# Fitting a minibinder to an AbfB domain

A tyrosine stands out in this site on an AbfB domain-containing protein from Actinomycetes. Its backbone pairs with a strand of a 65-residue minibinder, while side chains from that strand and a nearby helix gather around it.

Target sequence: MAAEIDSSHIIDEASEHPLISVSQDAMWQLVPGLASSAGVSFRSVNHPDRYLRHTNYVLTPAANDGSSTFAADATFHRVAGLADPTWTSFRSHNFPDRHIRHADYVLRIDPISTASPAVDRQDATFRTGY

Starting binder sequence: RNKQVMEGLRGRLLIIQDEEGLFAREAKTKEEDEILNRAIELLKTRPASEVKKIYKQMLEEDAAQ

In silico complex, binder last:
């Protein structure tokens, strides 16, 4: 039994039930892109067979079926953030005019460029923390 | 080692998955960031689909203020 508690990260690291036991945790791992090692894919920590892929321009978690279409749909390229170049935007591998943005309670890929309105560029600009 | 949190330019994003798909929402204000903390706490003990509904309701109630 843990009689004394230090920082929570030590307790999480030593847990008897690793990341799977926290299946409601909303964490994603950036891994080398399934279609191109120059890009990235987003792998679910709690469901490691799942990746974010676009379907009808909306990002959806789905199990990797091994197809080249899935791999392309799930691969994104880091670029300078469209609203702040010290941050990051994610350009779609197979729809290179589109970038990941949040809107309407989803992540999606939309046509956004440096010429787009500031709000759209802001919605597509991210920093991965940890 | 593989724990990552995505931040949007204006605030933290809550990104969760359930049977319906992926839910993503940026906390755009201090009040919404406090609501996000409540959602994270609920996720420790409740299913993602339930927390998603509660979180959306809290955001809607906040926006009506």
């Amino acid at each position: 039994m843990a009689a004394e508690i230090d920082s929570s990260h030590i307790i999480d690291e030593a847990s008897e039930h690793p990341l799977i036991s926290v299946s409601q945790d909303a964490m994603w791992q950036l891994v080398p892109g399934l279609a191109s090692s120059a890009g990235v894919s987003f792998r679910s920590v709690n469901h490691p067979d799942r990746y974010l892929r676009h379907t009808n321009y909306v990002l959806t978690p789905a199990a990797n079926d091994g197809s080249s279409t899935f791999a392309a749909d799930a691969t994104f390229h880091r670029v300078a953030g469209l609203a702040d170049p010290t941050w990051t935007s994610f350009r779609s591998h197979n729809f290179p005019d589109r970038h990941i943005r949040h809107a309407d309670y989803v992540l999606r890929i939309d046509p956004i460029s440096t010429a787009s309105p500031a709000v759209d560029r802001q919605d597509a600009t991210f920093r991965t923390g940890y | 080692r593989n724990k990552q949190v995505m931040e949007g330019l204006r605030g933290r994003l809550l990104i969760i998955q359930d049977e319906e798909g992926l839910f993503a929402r940026e906390a755009k204000t201090k009040e919404e960031d406090e609501i996000l903390n409540r959602a994270i706490e609920l996720l420790k003990t409740r299913p993602a689909s339930e927390v998603k509904k509660i979180y959306k309701q809290m955001l809607e109630e906040d926006a009506a203020q």

All structures here are computed, and each gain or loss in binding is a model's estimate, not a measurement.

The tyrosine is the target's Tyr105, and its backbone partner is Ala24 on the binder's third strand. The binder's first strand runs along target Phe126 and Arg127, and the loop after it reaches target Trp87 and Asp123. Every change below is made in the binder, and each mutant is compared with the incumbent, the best design so far.

## The third strand and the salt bridges

With tryptophan in place of Ala24, the predicted grip on the target is looser than before. Besides pairing with target Tyr105, the alanine rests its methyl group against target Val106 and Leu107. The mutant cannot be placed reliably, so its contacts are unknown, but an indole is probably too bulky for this spot.

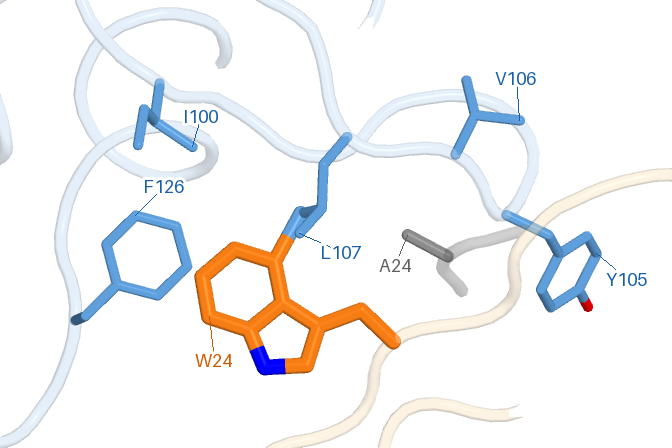
Tryptophan (orange) in place of Ala24 (gray), with target residues including Tyr105, Val106 and Leu107 in blue. Throughout, dashed lines are the polar contacts of just the one model drawn; only those that persist from model to model count as bonds in the text.

With alanine in place of Arg10 and valine in place of Ala48, the design is expected to prove an inferior binder. Arg10 forms a salt bridge with target Asp123, whereas Ala48, in the second helix, has no consistent contact. Losing the bridge is the likelier cause, though the changes come together and yield no dependable pose.

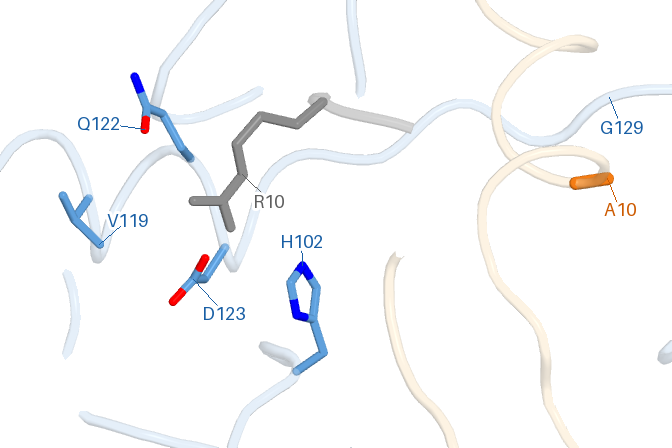
Alanine in place of Arg10, overlaid on the earlier pose near target Gln122 and Asp123.

Here is the binder carrying arginine in place of Glu7 and glutamate in place of Ala24, which is predicted to underperform the incumbent. Glu7 holds target Arg127 through both a backbone hydrogen bond and a salt bridge. The mutant's placement is uncertain, and either change could hurt: one sets like charges together, and the other brings a carboxylate to a hydrophobic surface.

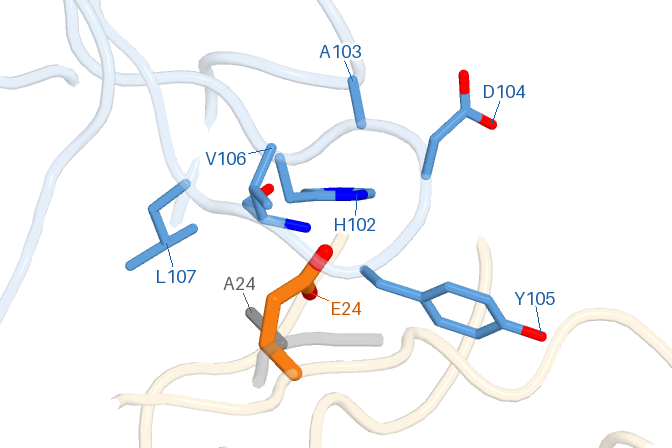
Glutamate in place of Ala24, beside target Tyr105, Val106 and Leu107.

Isoleucine in place of Leu22, together with glutamine in place of Ala24, loosens the modelled grip. Leu22 lies in a hydrophobic patch formed by target Trp28, Leu52, Leu59, Pro61 and Leu107. Isoleucine branches closer to the backbone, and glutamine needs more room than alanine. No trustworthy pose emerges, and the two effects cannot be separated.

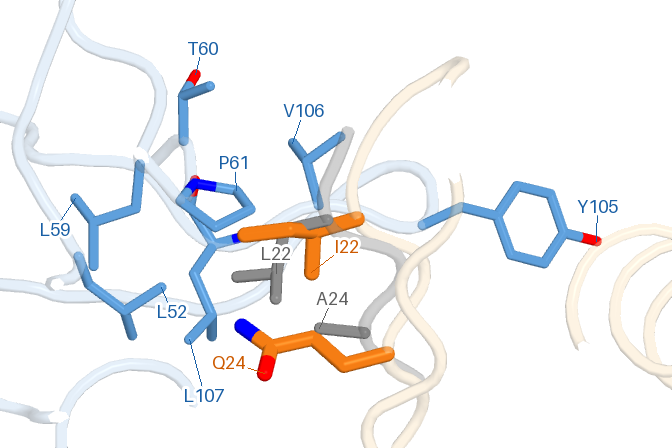
Isoleucine in place of Leu22 and glutamine in place of Ala24, overlaid on the earlier pose near target Leu52, Pro61 and Leu107.

## The first strand and the hydrophobic patch

With tyrosine in place of Lys3, the design is predicted to prove a far superior binder. The lysine has no lasting contact, and the tyrosine only grazes target Met27, but the binder shifts its position. Its Arg1 gains a backbone hydrogen bond to target Asn46, and its Gln4 settles against target Ala26 and hydrogen-bonds to the backbone of target Met27. In exchange, binder Gln17 lets go of target Trp28, Ser44 and Arg50. The benefit seems to come from this reseating more than from the ring's own contact. This mutant becomes the incumbent.

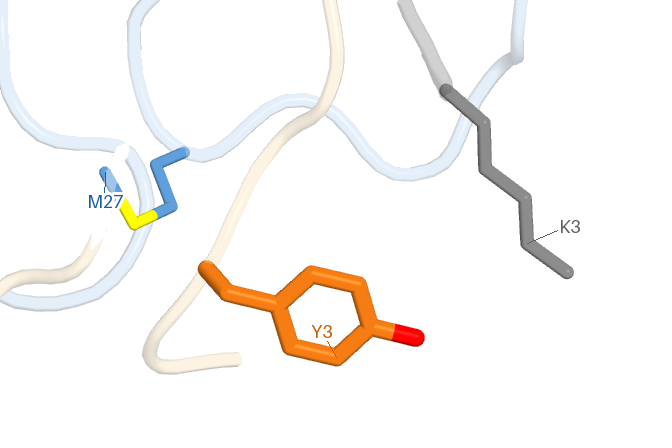
Tyrosine in place of Lys3 near target Met27, with the old binder overlaid on the new pose.

The binder carrying glutamine in place of Leu22 falls far short of the incumbent in computed binding. In the shifted pose, the leucine touches target Trp28, Leu52 and Pro61. Glutamine keeps the tryptophan and leucine contacts but loses the proline. It gains no hydrogen bond, so its amide probably gives up water without compensation.

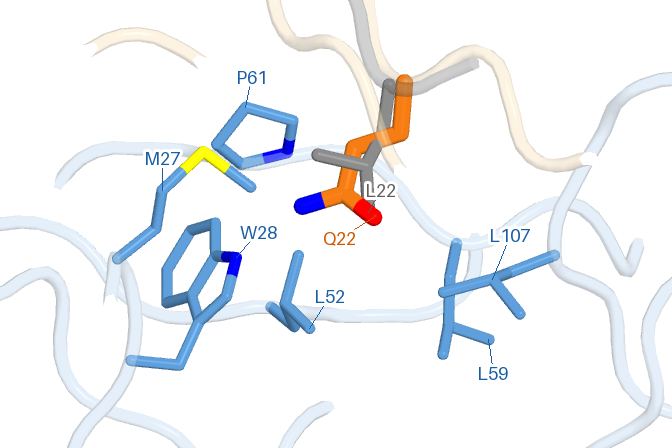
Glutamine in place of Leu22, among target Trp28, Leu52 and Pro61.

With leucine in place of Gln4, the predicted grip is no tighter or looser than before. The glutamine touches target Ala26 and Met27 and hydrogen-bonds to the latter's backbone, while leucine lies against target Met27 and Trp28. Hydrophobic contact apparently makes up for the lost bond. The incumbent keeps Gln4.

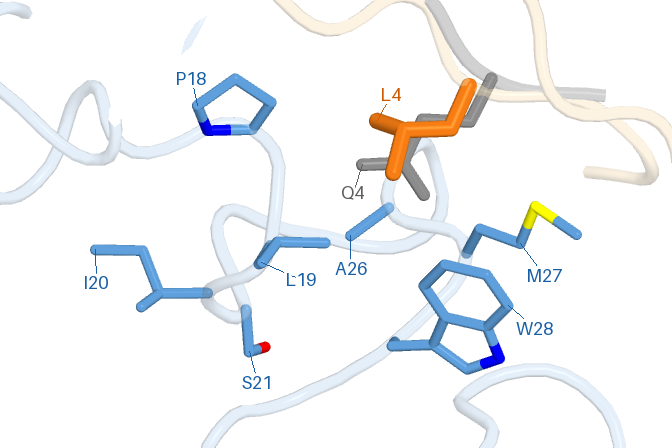
Leucine in place of Gln4, near target Ala26, Met27 and Trp28.

With tryptophan in place of Ile15 and tyrosine in place of Glu26, a far inferior binder is expected. Ile15, on the second strand, contacts target Met27, and Glu26 contacts target His102. The mutant finds no convincing position. Either large ring might crowd the interface, but neither is tested alone.

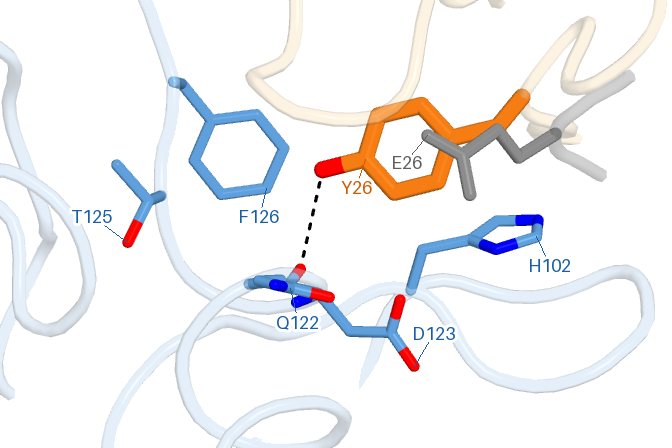
Tyrosine in place of Glu26, near target His102, Asp123 and Phe126.

Here is the binder carrying threonine in place of Leu22, which roughly matches the incumbent in predicted binding. Threonine keeps target Trp28 and trades target Leu52 and Pro61 for Leu107, with which it also pairs backbones. It adds a hydrogen bond to the backbone of target Leu59, while binder Ala24 loses touch with target Val106. Unlike glutamine, this polar residue finds hydrogen-bond partners, which may be why it is tolerated. Leu22 stays.

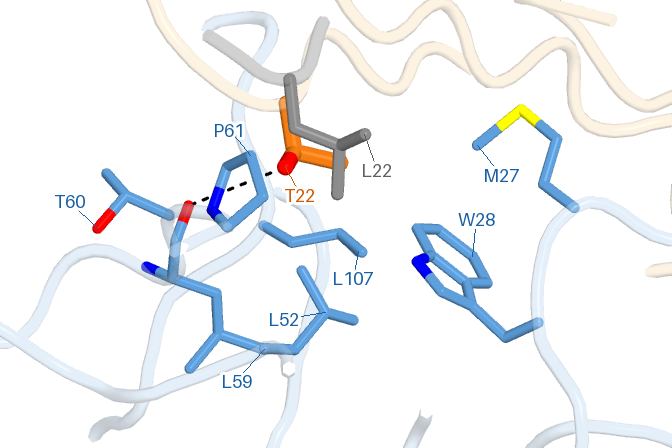
Threonine in place of Leu22, beside target Trp28, Leu59 and Leu107.

## Along the paired strands

Leucine in place of Ala24, with valine in place of Glu26, leaves the computed grip looser. Leucine preserves the alanine's contacts and also leans on target Tyr105. Valine still touches target His102 and removes a negative charge near target Asp123, and binder Arg10 now reaches that histidine too. These contacts look favorable and do not explain the loss.

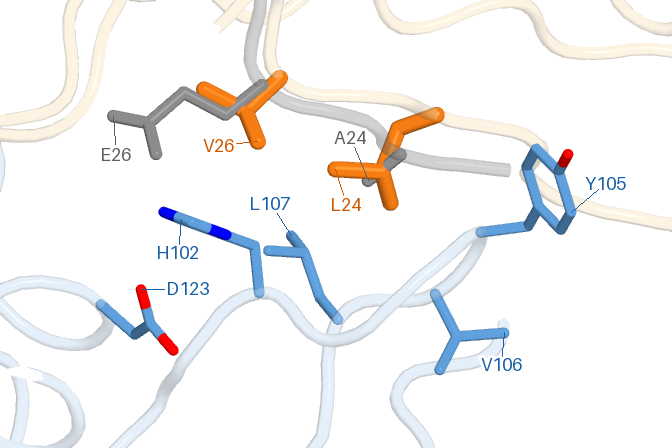
Leucine in place of Ala24 and valine in place of Glu26, near target His102, Tyr105 and Asp123.

With lysine in place of Arg1 and isoleucine in place of Met6, the model expects a roughly equivalent binder. Lysine retains the salt bridge to target Asp25 and the backbone hydrogen bond to target Asn46. Isoleucine meets target Phe126 as methionine does, although binder Leu13 loses that ring. Similar chemistry seems to do a similar job, and neither change is kept.

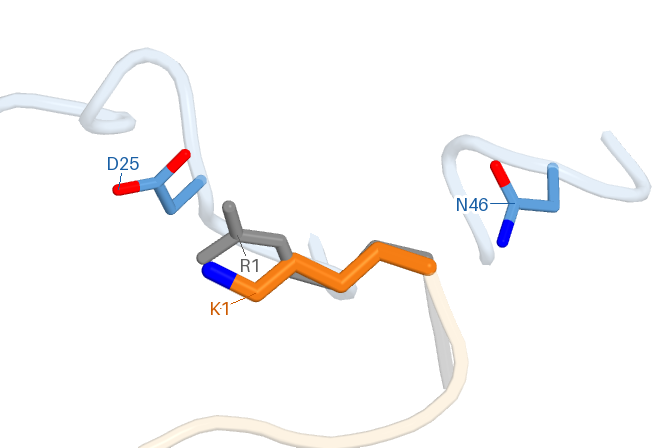
Lysine in place of Arg1, beside target Asp25 and Asn46.

The binder carrying lysine in place of Gly21 and tryptophan in place of Ala24 is predicted to underperform the incumbent by a wide margin. Gly21 sits in a loop that just brushes target Pro61, and the mutant has no reliable pose. Tryptophan at 24 is already unfavorable alone in the starting design, and replacing a flexible glycine may add strain.

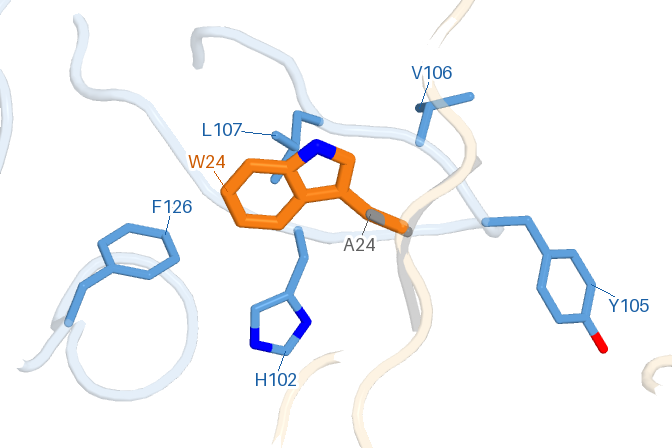
Tryptophan in place of Ala24, overlaid on the earlier pose beside target Tyr105, Val106 and Leu107.

## Around the target's Asp123

With arginine in place of Glu26, the modelled grip is looser than before. The glutamate lies against target His102, close to the like charge of target Asp123. Arginine keeps the histidine contact and removes that repulsion, yet forms no salt bridge with the aspartate. The contacts leave the decline unexplained, a reminder that an apparent charge clash need not reward reversal.

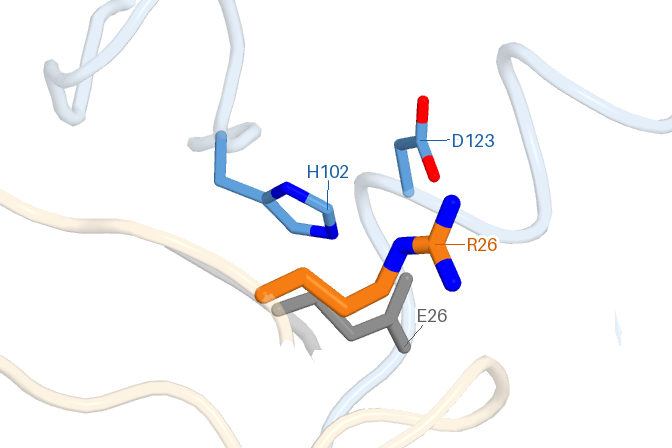
Arginine in place of Glu26, near target His102 and Asp123.

With valine in place of Arg10, the design is expected to prove a far inferior binder. The arginine lies along target Gln122 and bridges to target Asp123, while the mutant cannot be positioned with confidence. Valine is short and uncharged, like the alanine tried earlier, and this single change suggests that arginine's reach and charge matter.

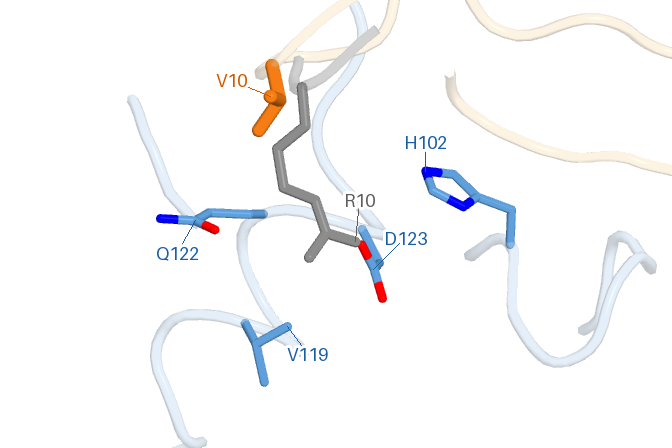
Valine in place of Arg10, near target Val119, Gln122 and Asp123.

## The target's Tyr105 and the binder's loops

Here is the binder carrying histidine in place of Arg25, which far outperforms the incumbent in predicted binding. Both residues rest against target Tyr105. Elsewhere, binder Leu22 gains target Leu107, binder Ala24 loses target Val106, and binder Glu7 loses its backbone bond to target Arg127. A compact ring may suit the tyrosine better than a long charged chain, though the contacts hardly account for so large a gain. His25 joins Tyr3 in the new incumbent.

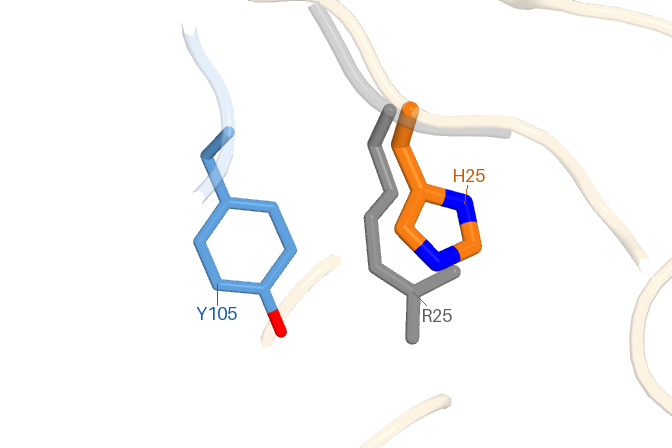
Histidine in place of Arg25, beside target Tyr105.

Arginine in place of Leu9, with tyrosine in place of Lys56, tightens the predicted grip. Arginine keeps the leucine's contacts with target Ala83, Trp87, Gln122 and Thr125, adding a salt bridge to target Asp84 and a backbone hydrogen bond to the threonine. Its hydrocarbon stem can stand in for leucine while its tip reaches the acid. Tyr56, like the lysine, touches target Tyr105, which now also hydrogen-bonds to binder Glu60.

Farther away, binder Glu7 recovers its backbone bond to target Arg127, binder Leu22 exchanges target Leu52 and Leu107 for Pro61, and binder Gln17 leaves that proline. Neither change can be credited alone, and both pass into the incumbent.

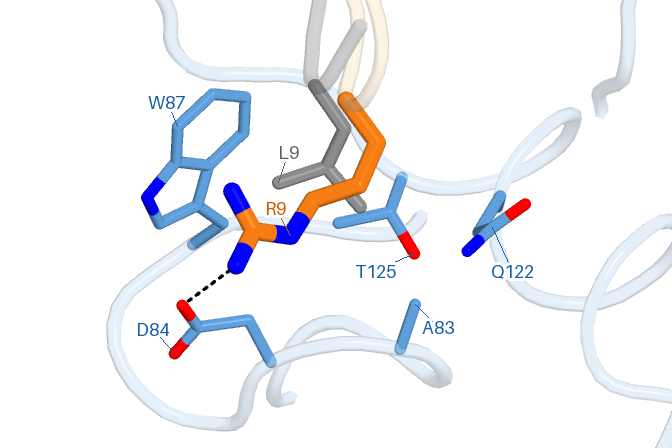
Arginine in place of Leu9, among target Asp84, Trp87, Gln122 and Thr125.

With leucine in place of Ala24, this time by itself, the design is computed to be a far inferior binder. The alanine pairs with target Tyr105 and fits against target Val106 and Leu107, whereas the mutant has no settled pose. Leucine does find room in the earlier double mutant, but that design also loses ground, suggesting that bulk here is costly even when accommodated.

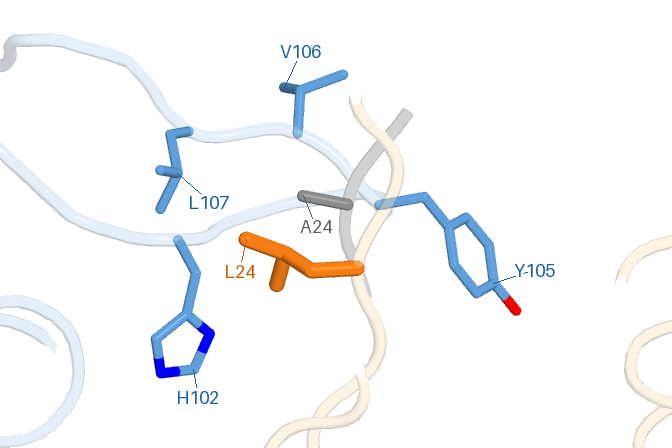
Leucine in place of Ala24, beside target Tyr105, Val106 and Leu107.

The binder carrying isoleucine in place of Asn2 is predicted to underperform the incumbent. Asparagine lightly touches target Met27 and Asn46, and isoleucine grazes only the methionine. Binder Gln17 regains target Pro61, and binder Leu22 regains target Leu52. These small differences offer no clear reason for the loss, and Asn2 stays.

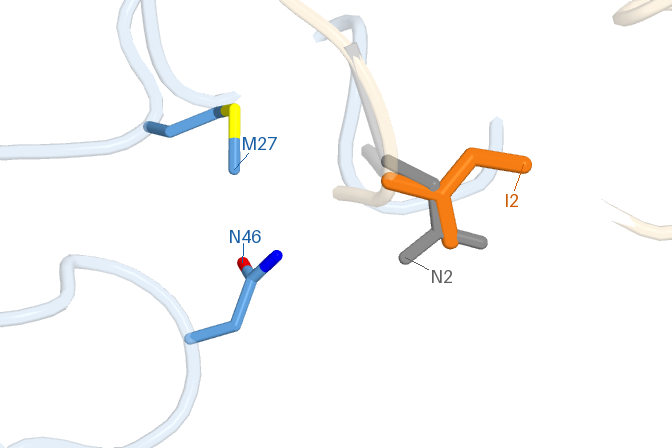
Isoleucine in place of Asn2, near target Met27 and Asn46.

## The whole interface

The best design carries tyrosine in place of Lys3, arginine in place of Leu9, histidine in place of Arg25 and tyrosine in place of Lys56. It is predicted to bind far better than the starting design, and its interface is modelled with confidence.

Final binder sequence: RNYQVMEGRRGRLLIIQDEEGLFAHEAKTKEEDEILNRAIELLKTRPASEVKKIYYQMLEEDAAQ

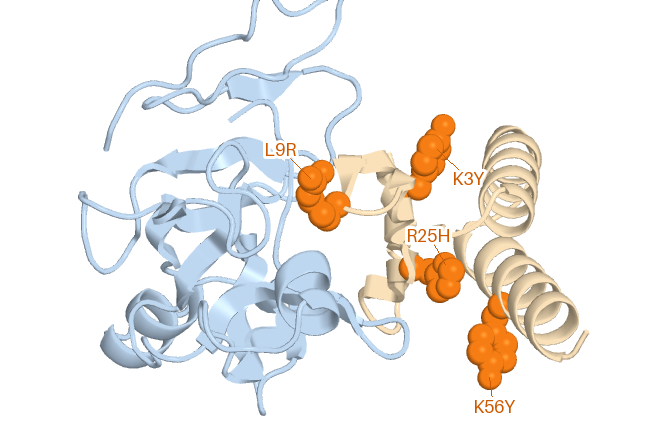
The final complex, with the target pale blue, the binder pale orange and the changed side chains as orange spheres.

The predictions favor a binder whose third strand lies close against target Tyr105. That calls for a small residue, alanine, at binder position 24, with histidine preferred to arginine at 25. Binder Phe23, Tyr56 and Glu60 complete the tyrosine's surroundings. At binder position 22, leucine suits the patch around target Trp28, and a hydrogen-bonded threonine does about as well.

The target's acids are met by long, positive side chains: binder Arg10 for target Asp123, arginine or lysine at position 1 for target Asp25, and Arg9, tested only alongside Tyr56, for target Asp84. On the first strand, the favored design has Tyr3, which appears to act through the pose, a hydrophobic residue at 6 against target Phe126, and Glu7 opposite target Arg127.

The predictions argue most firmly against enlarging binder Ala24, putting a short uncharged residue at 10, or leaving an unpartnered amide at 22. They also favor keeping binder Asn2 and Glu26, even though the glutamate sits near a like charge.